The starting design is a 124-residue nanobody modelled against a DUF1934 family protein from Lactococcus.

Target sequence: MIKITIHNDIRIGTDKDSIHDVFFGEKKENSGKIILLYHNAADEKVLLKCDNKEVSMTRYTKPPTTMRFCTDKKTSFHYEGLGALSVLTKKLVINDKNNEVFLTYQLIQNTLKIGDYRMHVFWQEV

Starting nanobody: QVQLQESGGGLVQAGESLRLSCAASGGNISSYDNGWFRQAPGKEREFVASIRVSSGSTYAMDFVKGRFTISRDNSKNTLYLQMNSLKPEDTAVYYCAASAERRSFLYIFYRLYWGQGTQVTVSS

Backbone model:
């Protein structure tokens, strides 16, 4: 069992927010990929995958929703009830030694920036 | 769970003003971050404006900034969108939404509750 700590900093216009979440779940490691499995605050299953160049987060909504974070191109996803959103990943650091992932990104709809985001994921055996 | 119902849409001329209302039931609008979205014919639904539960501060996208104002009246359990200087390109179905969690509205890892929409048509 692992403890997963997720910090999110969010800026939309001049308004800022910080979200701190702690979850408990499982870690799997397969061929250099790290997979975290937990349930979020809404009791949705979440699969967070890290490899050497990409982080993805899948929420098991109906249908499942996956955000992909990588610095070499924009990615996109559909958020329930909205059209396609683009994810522009500005920085991605995967630090296996310290059990952490750090990333910064922007959400964009129709070429206009919605907000700026920072996410820090840290996990530890418990 | 909160239920949302928009009203106040209609047909107006370019340059005119319109105020949309979103009445909440089954929960207090003051417990959620809230926002307005719109969907023009043949286009995807897009974000317009939001209001924070914690601070009451507001944000509007650049394409409506200075023209649209979001506000909230907690005593009436109602969210508003004041739309001034309307243009034909503002023609859309307008939806109100509330976050499922008392957190940032556009932290998209959280679910939204949606209204059914109200039509706004702006003729030139």

All structures and binding changes here come from computation, not experiment. Residues are numbered sequentially along each chain, without an antibody scheme.

CDR3 supplies much of the interface. Its L106 rests on target I114, Y107 on target N8, I10 and I19, I108 on target M67, F77, Y79 and L107, and F109 on target M57, R59, M67 and M119. Binder R103 and R52 form salt bridges along an acidic target strand carrying D15, D17 and D21. The framework also takes part, with F37, E44, R45 and W114 meeting the target loop from G81 to A84. Each mutant is built on the best design so far, called the parent, and compared with it.

## Mutant 1: S57->K

S57->K in CDR2 ranks about level with the parent. The serine only grazes target D15, whereas the longer lysine lies against it. No salt bridge appears despite the opposite charges, which may be why the added contact brings no clear benefit. S57 stays.

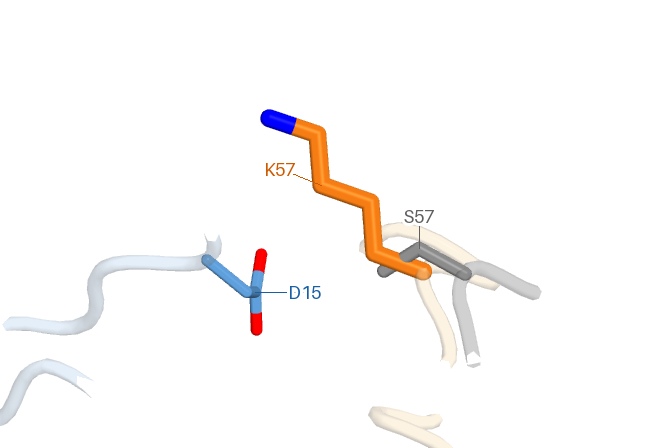
S57->K beside target D15, with the old side chain in gray, the new one in orange and the target in blue. These views use one predicted model apiece and draw its polar contacts as dashes; the text goes by what most predictions agree on, which may be fewer bonds.

## Mutant 2: Y110->N

Y110->N in CDR3 is computed to be neutral. Asparagine gives up the tyrosine's hydrogen bond to target D21 but keeps the backbone hydrogen bond to target Y79. This suggests that the ring and its hydroxyl contribute little here. The parent is unchanged.

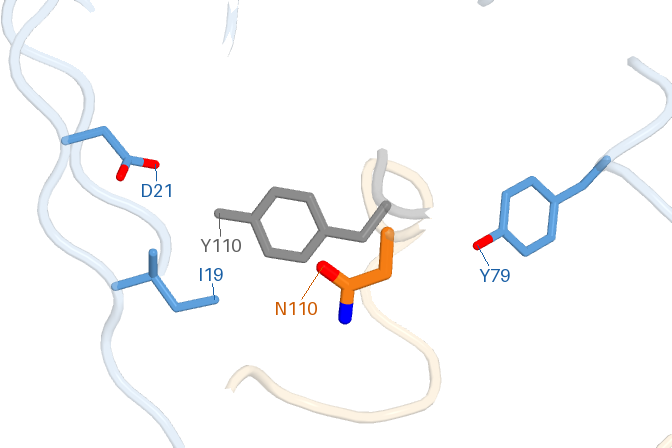
Y110->N with target I19, D21 and Y79.

## Mutant 3: Y107->F and R111->K

Together, Y107->F and R111->K in CDR3 score about the same as the parent. Without the hydroxyl, F107 loses the hydrogen bond to target N8, yet its ring still covers N8, I10 and I19. Binder position 111 remains at the fringe of the interface, while binder E101 and Y110 pick up contacts with target A41 and I19, respectively. Ring packing may matter more than the hydroxyl at 107, although compensating effects are possible. Neither substitution is kept.

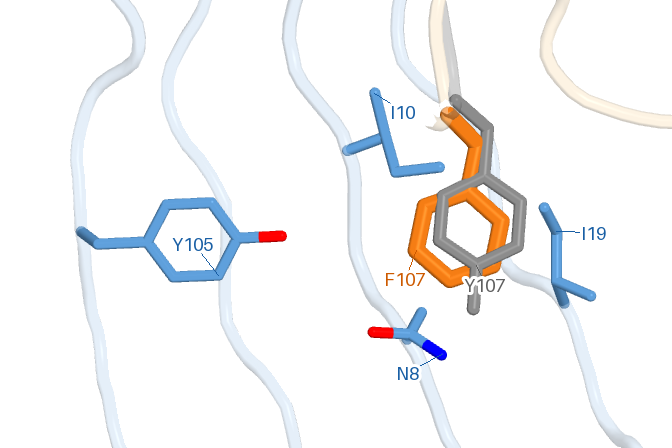
Y107->F among target N8, I10, I19 and Y105.

## Mutant 4: S104->A and Y110->F

The CDR3 pair S104->A and Y110->F leaves predicted binding essentially unchanged. S104 touches target D17 and makes a backbone hydrogen bond to it, while A104 leans on target I19 instead. F110 loses the bond to target D21 and retains the backbone bond to target Y79, just as asparagine does. The link from 110 to D21 again looks dispensable, and the parent stands.

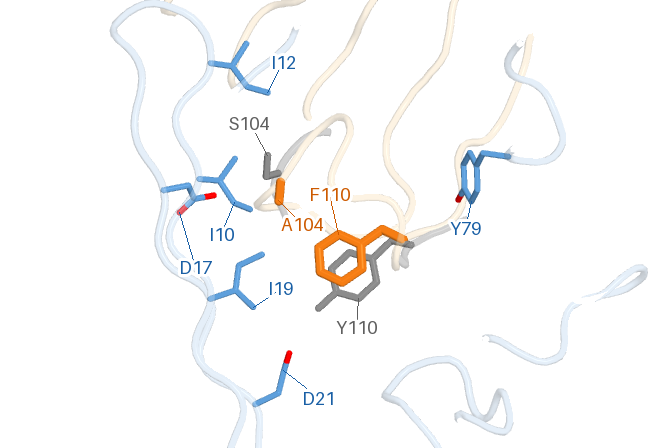
S104->A and Y110->F with target I10, I12, D17, I19, D21 and Y79.

## Mutant 5: F109->N

F109->N in CDR3 gives a predicted gain. The phenylalanine sits against target M57, R59, M67 and M119, with a backbone hydrogen bond to R59, whereas asparagine only brushes target N40, M57 and R59. The framework contacts shift too: binder E44 gains a hydrogen bond to target H78 and binder F47 reaches target I114, while binder R45 loses its backbone bond to target Q109.

The local contacts do not explain the gain. One possibility is that removing a bulky ring lets the nanobody settle differently. This mutant becomes the parent.

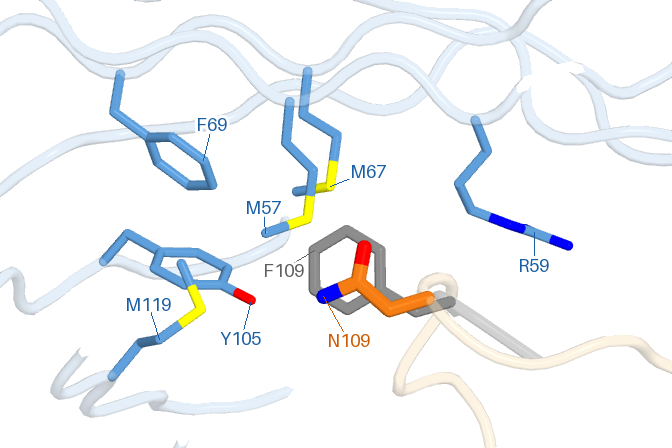
F109->N near target M57, R59, M67, F69, Y105 and M119.

## Mutant 6: N109->D and Y110->S

N109->D combined with Y110->S is predicted to stabilize the complex. Where asparagine makes only glancing contact, D109 forms a salt bridge with target R59 and a hydrogen bond to target N40, although it also approaches the like charges of target D21 and E44. S110 drops the tyrosine's bond to D21, lies against target Y79 and makes backbone hydrogen bonds to both R59 and Y79. Nearby, binder Y107 gains contact with target Y117 but loses its bond to target N8, and binder I108 reaches target M57.

Charge pairing with R59 is a plausible source of the gain, but the two substitutions cannot be separated here. Both are carried forward.

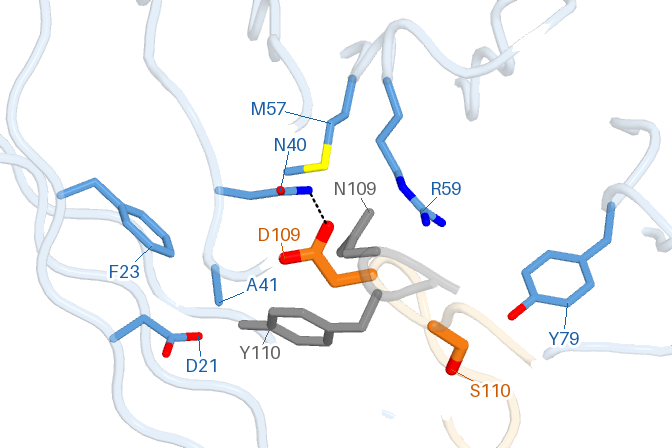
N109->D and Y110->S with target D21, F23, N40, A41, M57, R59 and Y79.

## Mutant 7: R52->K

With R52->K in CDR2, the ranking hardly moves. Arginine lies against target D15 and D17 and forms salt bridges with both, while lysine keeps only the bridge to D17. A positive charge near this acidic strand may be enough, even without arginine's broader reach. R52 is retained.

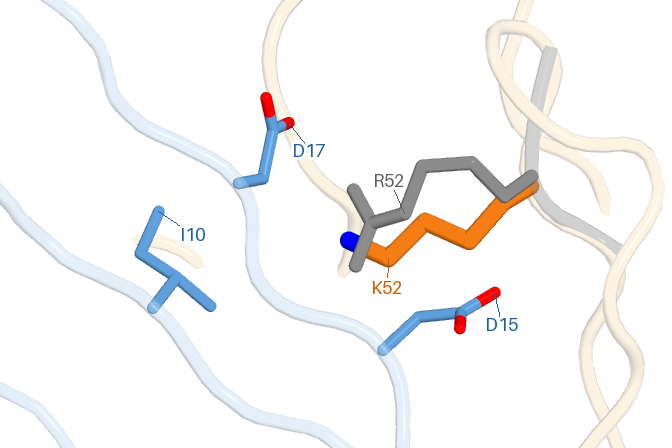
R52->K beside target I10, D15 and D17.

## Mutant 8: R103->N and L106->G

The mutant carrying R103->N and L106->G in CDR3 ranks far worse. In the parent, R103 only skims target I19, while L106 nestles against target Y79 and I114 and makes a backbone hydrogen bond to target Y117. The mutant cannot be placed reliably on the target, so its contacts are unknown. Lost leucine packing, a more flexible loop and the missing positive charge could each contribute. Both substitutions are dropped.

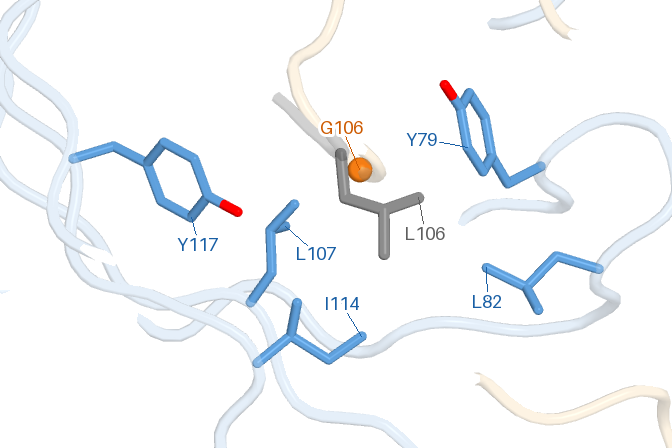
L106->G with target Y79, L82, L107, I114 and Y117.

## Mutant 9: L106->P and D109->M

L106->P with D109->M produces a large predicted loss. Proline keeps the contact with target I114 and the backbone bond to target Y117, but trades target Y79 for I12. Methionine gives up the salt bridge to target R59 and the hydrogen bond to target N40, and settles among target M57, M67 and M119.

F109 occupies that same patch in the starting design and ranks below asparagine, so a large nonpolar residue may be ill suited to 109. Proline could also strain the loop, and the loss cannot be assigned to either alone. The parent stays.

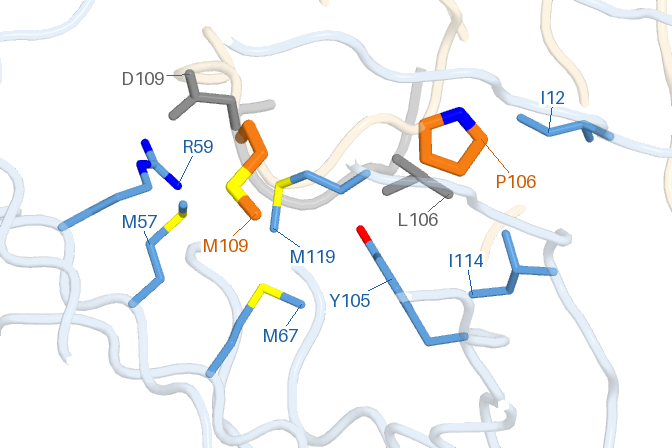
L106->P and D109->M with target I12, M57, R59, M67, Y105, I114 and M119.

## Mutant 10: R103->F

R103->F is computed to be unfavorable. Neither side chain makes much contact, with arginine just reaching target I19 and phenylalanine just reaching target D17. Elsewhere, binder R52 no longer rests on D17, and binder I108 loses a backbone hydrogen bond to target Y105. Direct contacts at 103 explain little, but a positive charge may help near the acidic strand. R103 remains.

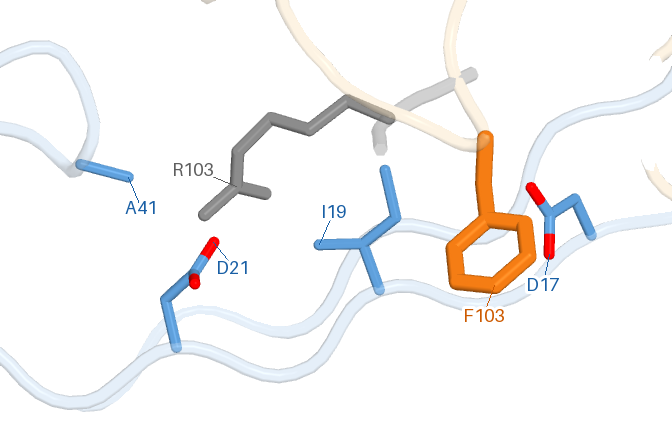
R103->F near target D17, I19, D21 and A41.

## Mutant 11: S110->D

S110->D scores on a par with the parent. Aspartate preserves the backbone hydrogen bonds to target R59 and Y79 but loses the serine's packing against Y79. Binder Y107 regains its bond to target N8 and lets go of target Y117. Every residue tried at 110 keeps the backbone bond to Y79, which suggests that this position works mainly through its main chain. Serine is kept.

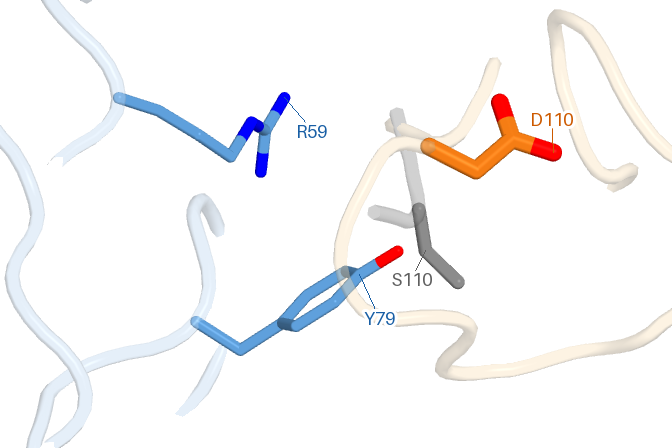
S110->D with target R59 and Y79.

## Mutant 12: E101->D

E101->D in CDR3 scores above the parent. Glutamate lightly touches target A41 and A42, and the shorter aspartate has no persistent target contact. Binder D109 is no longer close to the like charge of target E44, and binder W114 loses contact with target G81. Reduced repulsion or a better loop shape might account for the gain, but no direct contact does. This mutant is the new parent.

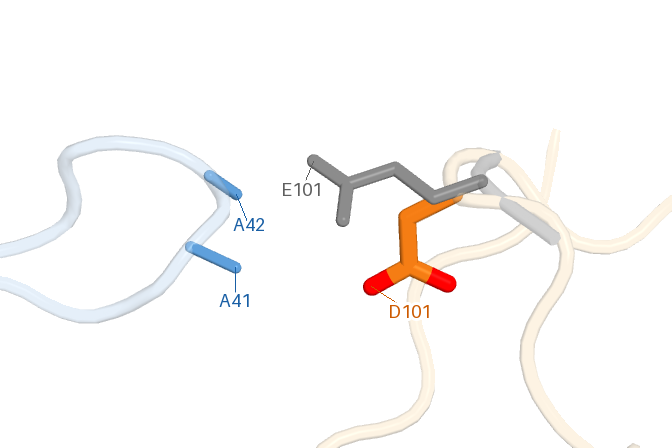
E101->D near target A41 and A42.

## Mutant 13: L106->G

On its own, L106->G is predicted to destabilize the complex severely. The leucine's packing against target Y79 and I114 disappears along with its backbone bond to target Y117, which glycine merely grazes. Binder F47 also loses I114, and binder R45 loses its main-chain bond with target G83. L106 appears to anchor CDR3 and help seat the framework, and its removal could account for much of the loss in mutant 8. Leucine stays.

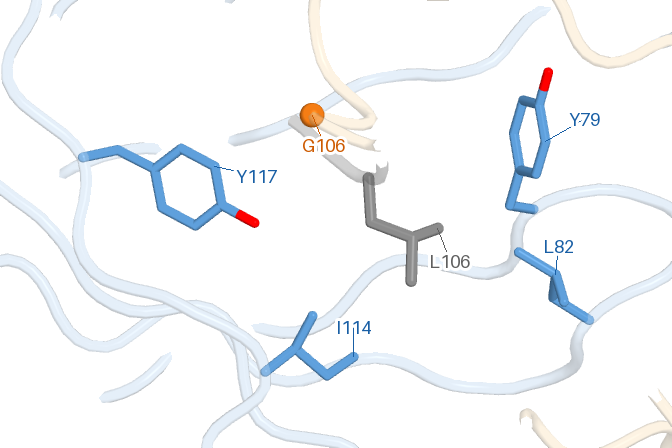
L106->G among target Y79, L82, I114 and Y117.

## Mutant 14: I108->L

I108->L in CDR3 scores below the parent. Leucine still contacts target M57, M67 and M119 and keeps the backbone bond to target R59. It loses the isoleucine's contact with target F69 and the backbone bond to target Y105. Because the two residues are isomers, the result suggests that this hydrophobic pocket is sensitive to where the side chain branches. I108 is retained.

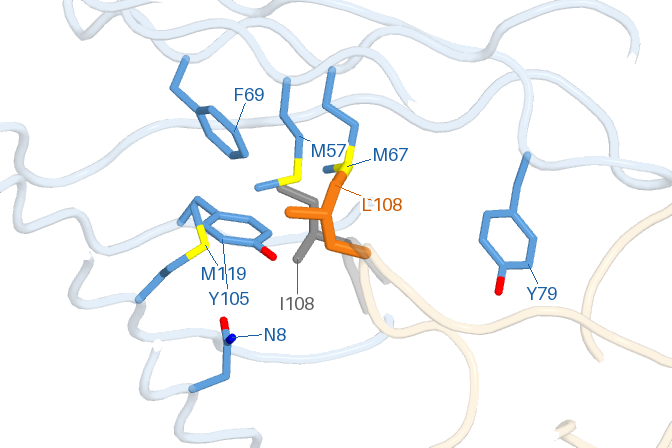
I108->L with target N8, M57, M67, F69, Y79, Y105 and M119.

## Mutant 15: Y59->R and R111->Y

Pairing Y59->R in CDR2 with R111->Y in CDR3 brings a large predicted loss. In the parent, binder Y59 lies over target I12 and G13 and hydrogen bonds to the backbone of target K113, while binder R111 rests on target A42. No dependable binding arrangement emerges for the mutant. Arginine at 59 may sacrifice ring packing and place a positive charge near K113, but the change at 111 could matter too. Neither is adopted.

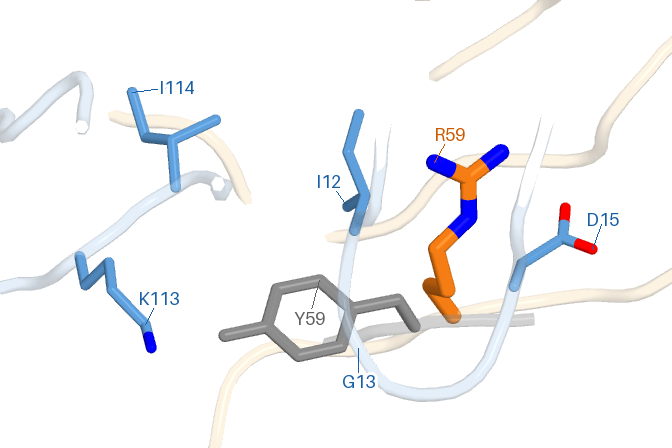
Y59->R with target I12, G13, D15, K113 and I114.

## The final design

The best design is mutant 12, which differs from the start by E101->D, F109->D (by way of asparagine) and Y110->S. It ranks far better than the starting nanobody, and its interface is predicted with moderate confidence.

Final nanobody: QVQLQESGGGLVQAGESLRLSCAASGGNISSYDNGWFRQAPGKEREFVASIRVSSGSTYAMDFVKGRFTISRDNSKNTLYLQMNSLKPEDTAVYYCAASADRRSFLYIDSRLYWGQGTQVTVSS

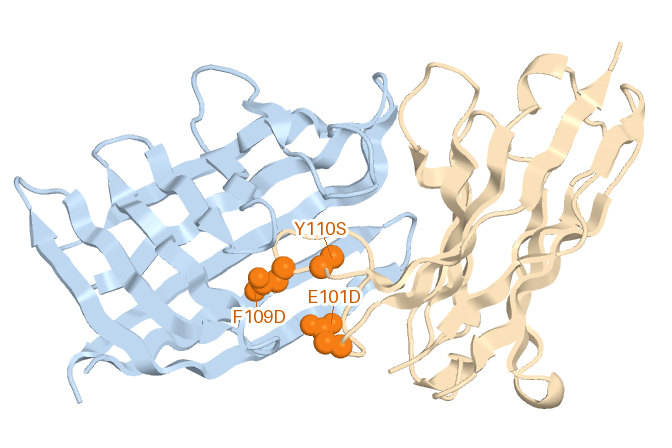
The whole final complex, with the target in pale blue, the binder in pale orange and the changed side chains D101, D109 and S110 as orange spheres.

## What the target wants from a binder

The predictions favor a hydrophobic center in CDR3: leucine at 106 against target Y79 and I114, an aromatic ring at 107 over target N8, I10 and I19, and isoleucine at 108 among target M57, M67, F69 and M119. Beside it they favor a small polar residue at 109, and the best design has aspartate there, paired with target R59. Position 110 accepts varied side chains while its backbone engages the target. Aspartate is preferred to glutamate at 101, apparently for indirect reasons.

Around this center, the favored designs keep positive charges at binder 52 and 103 facing target D15, D17 and D21, with either arginine or lysine serving at 52. They also keep binder Y59 over target I12 and G13, and the framework against the target loop from G81 to A84, though neither feature is tested alone. The predictions argue against glycine at 106, leucine at 108, phenylalanine at 103 and a bulky nonpolar residue at 109. They also disfavor L106->P with D109->M, and Y59->R with R111->Y, each judged only as a pair.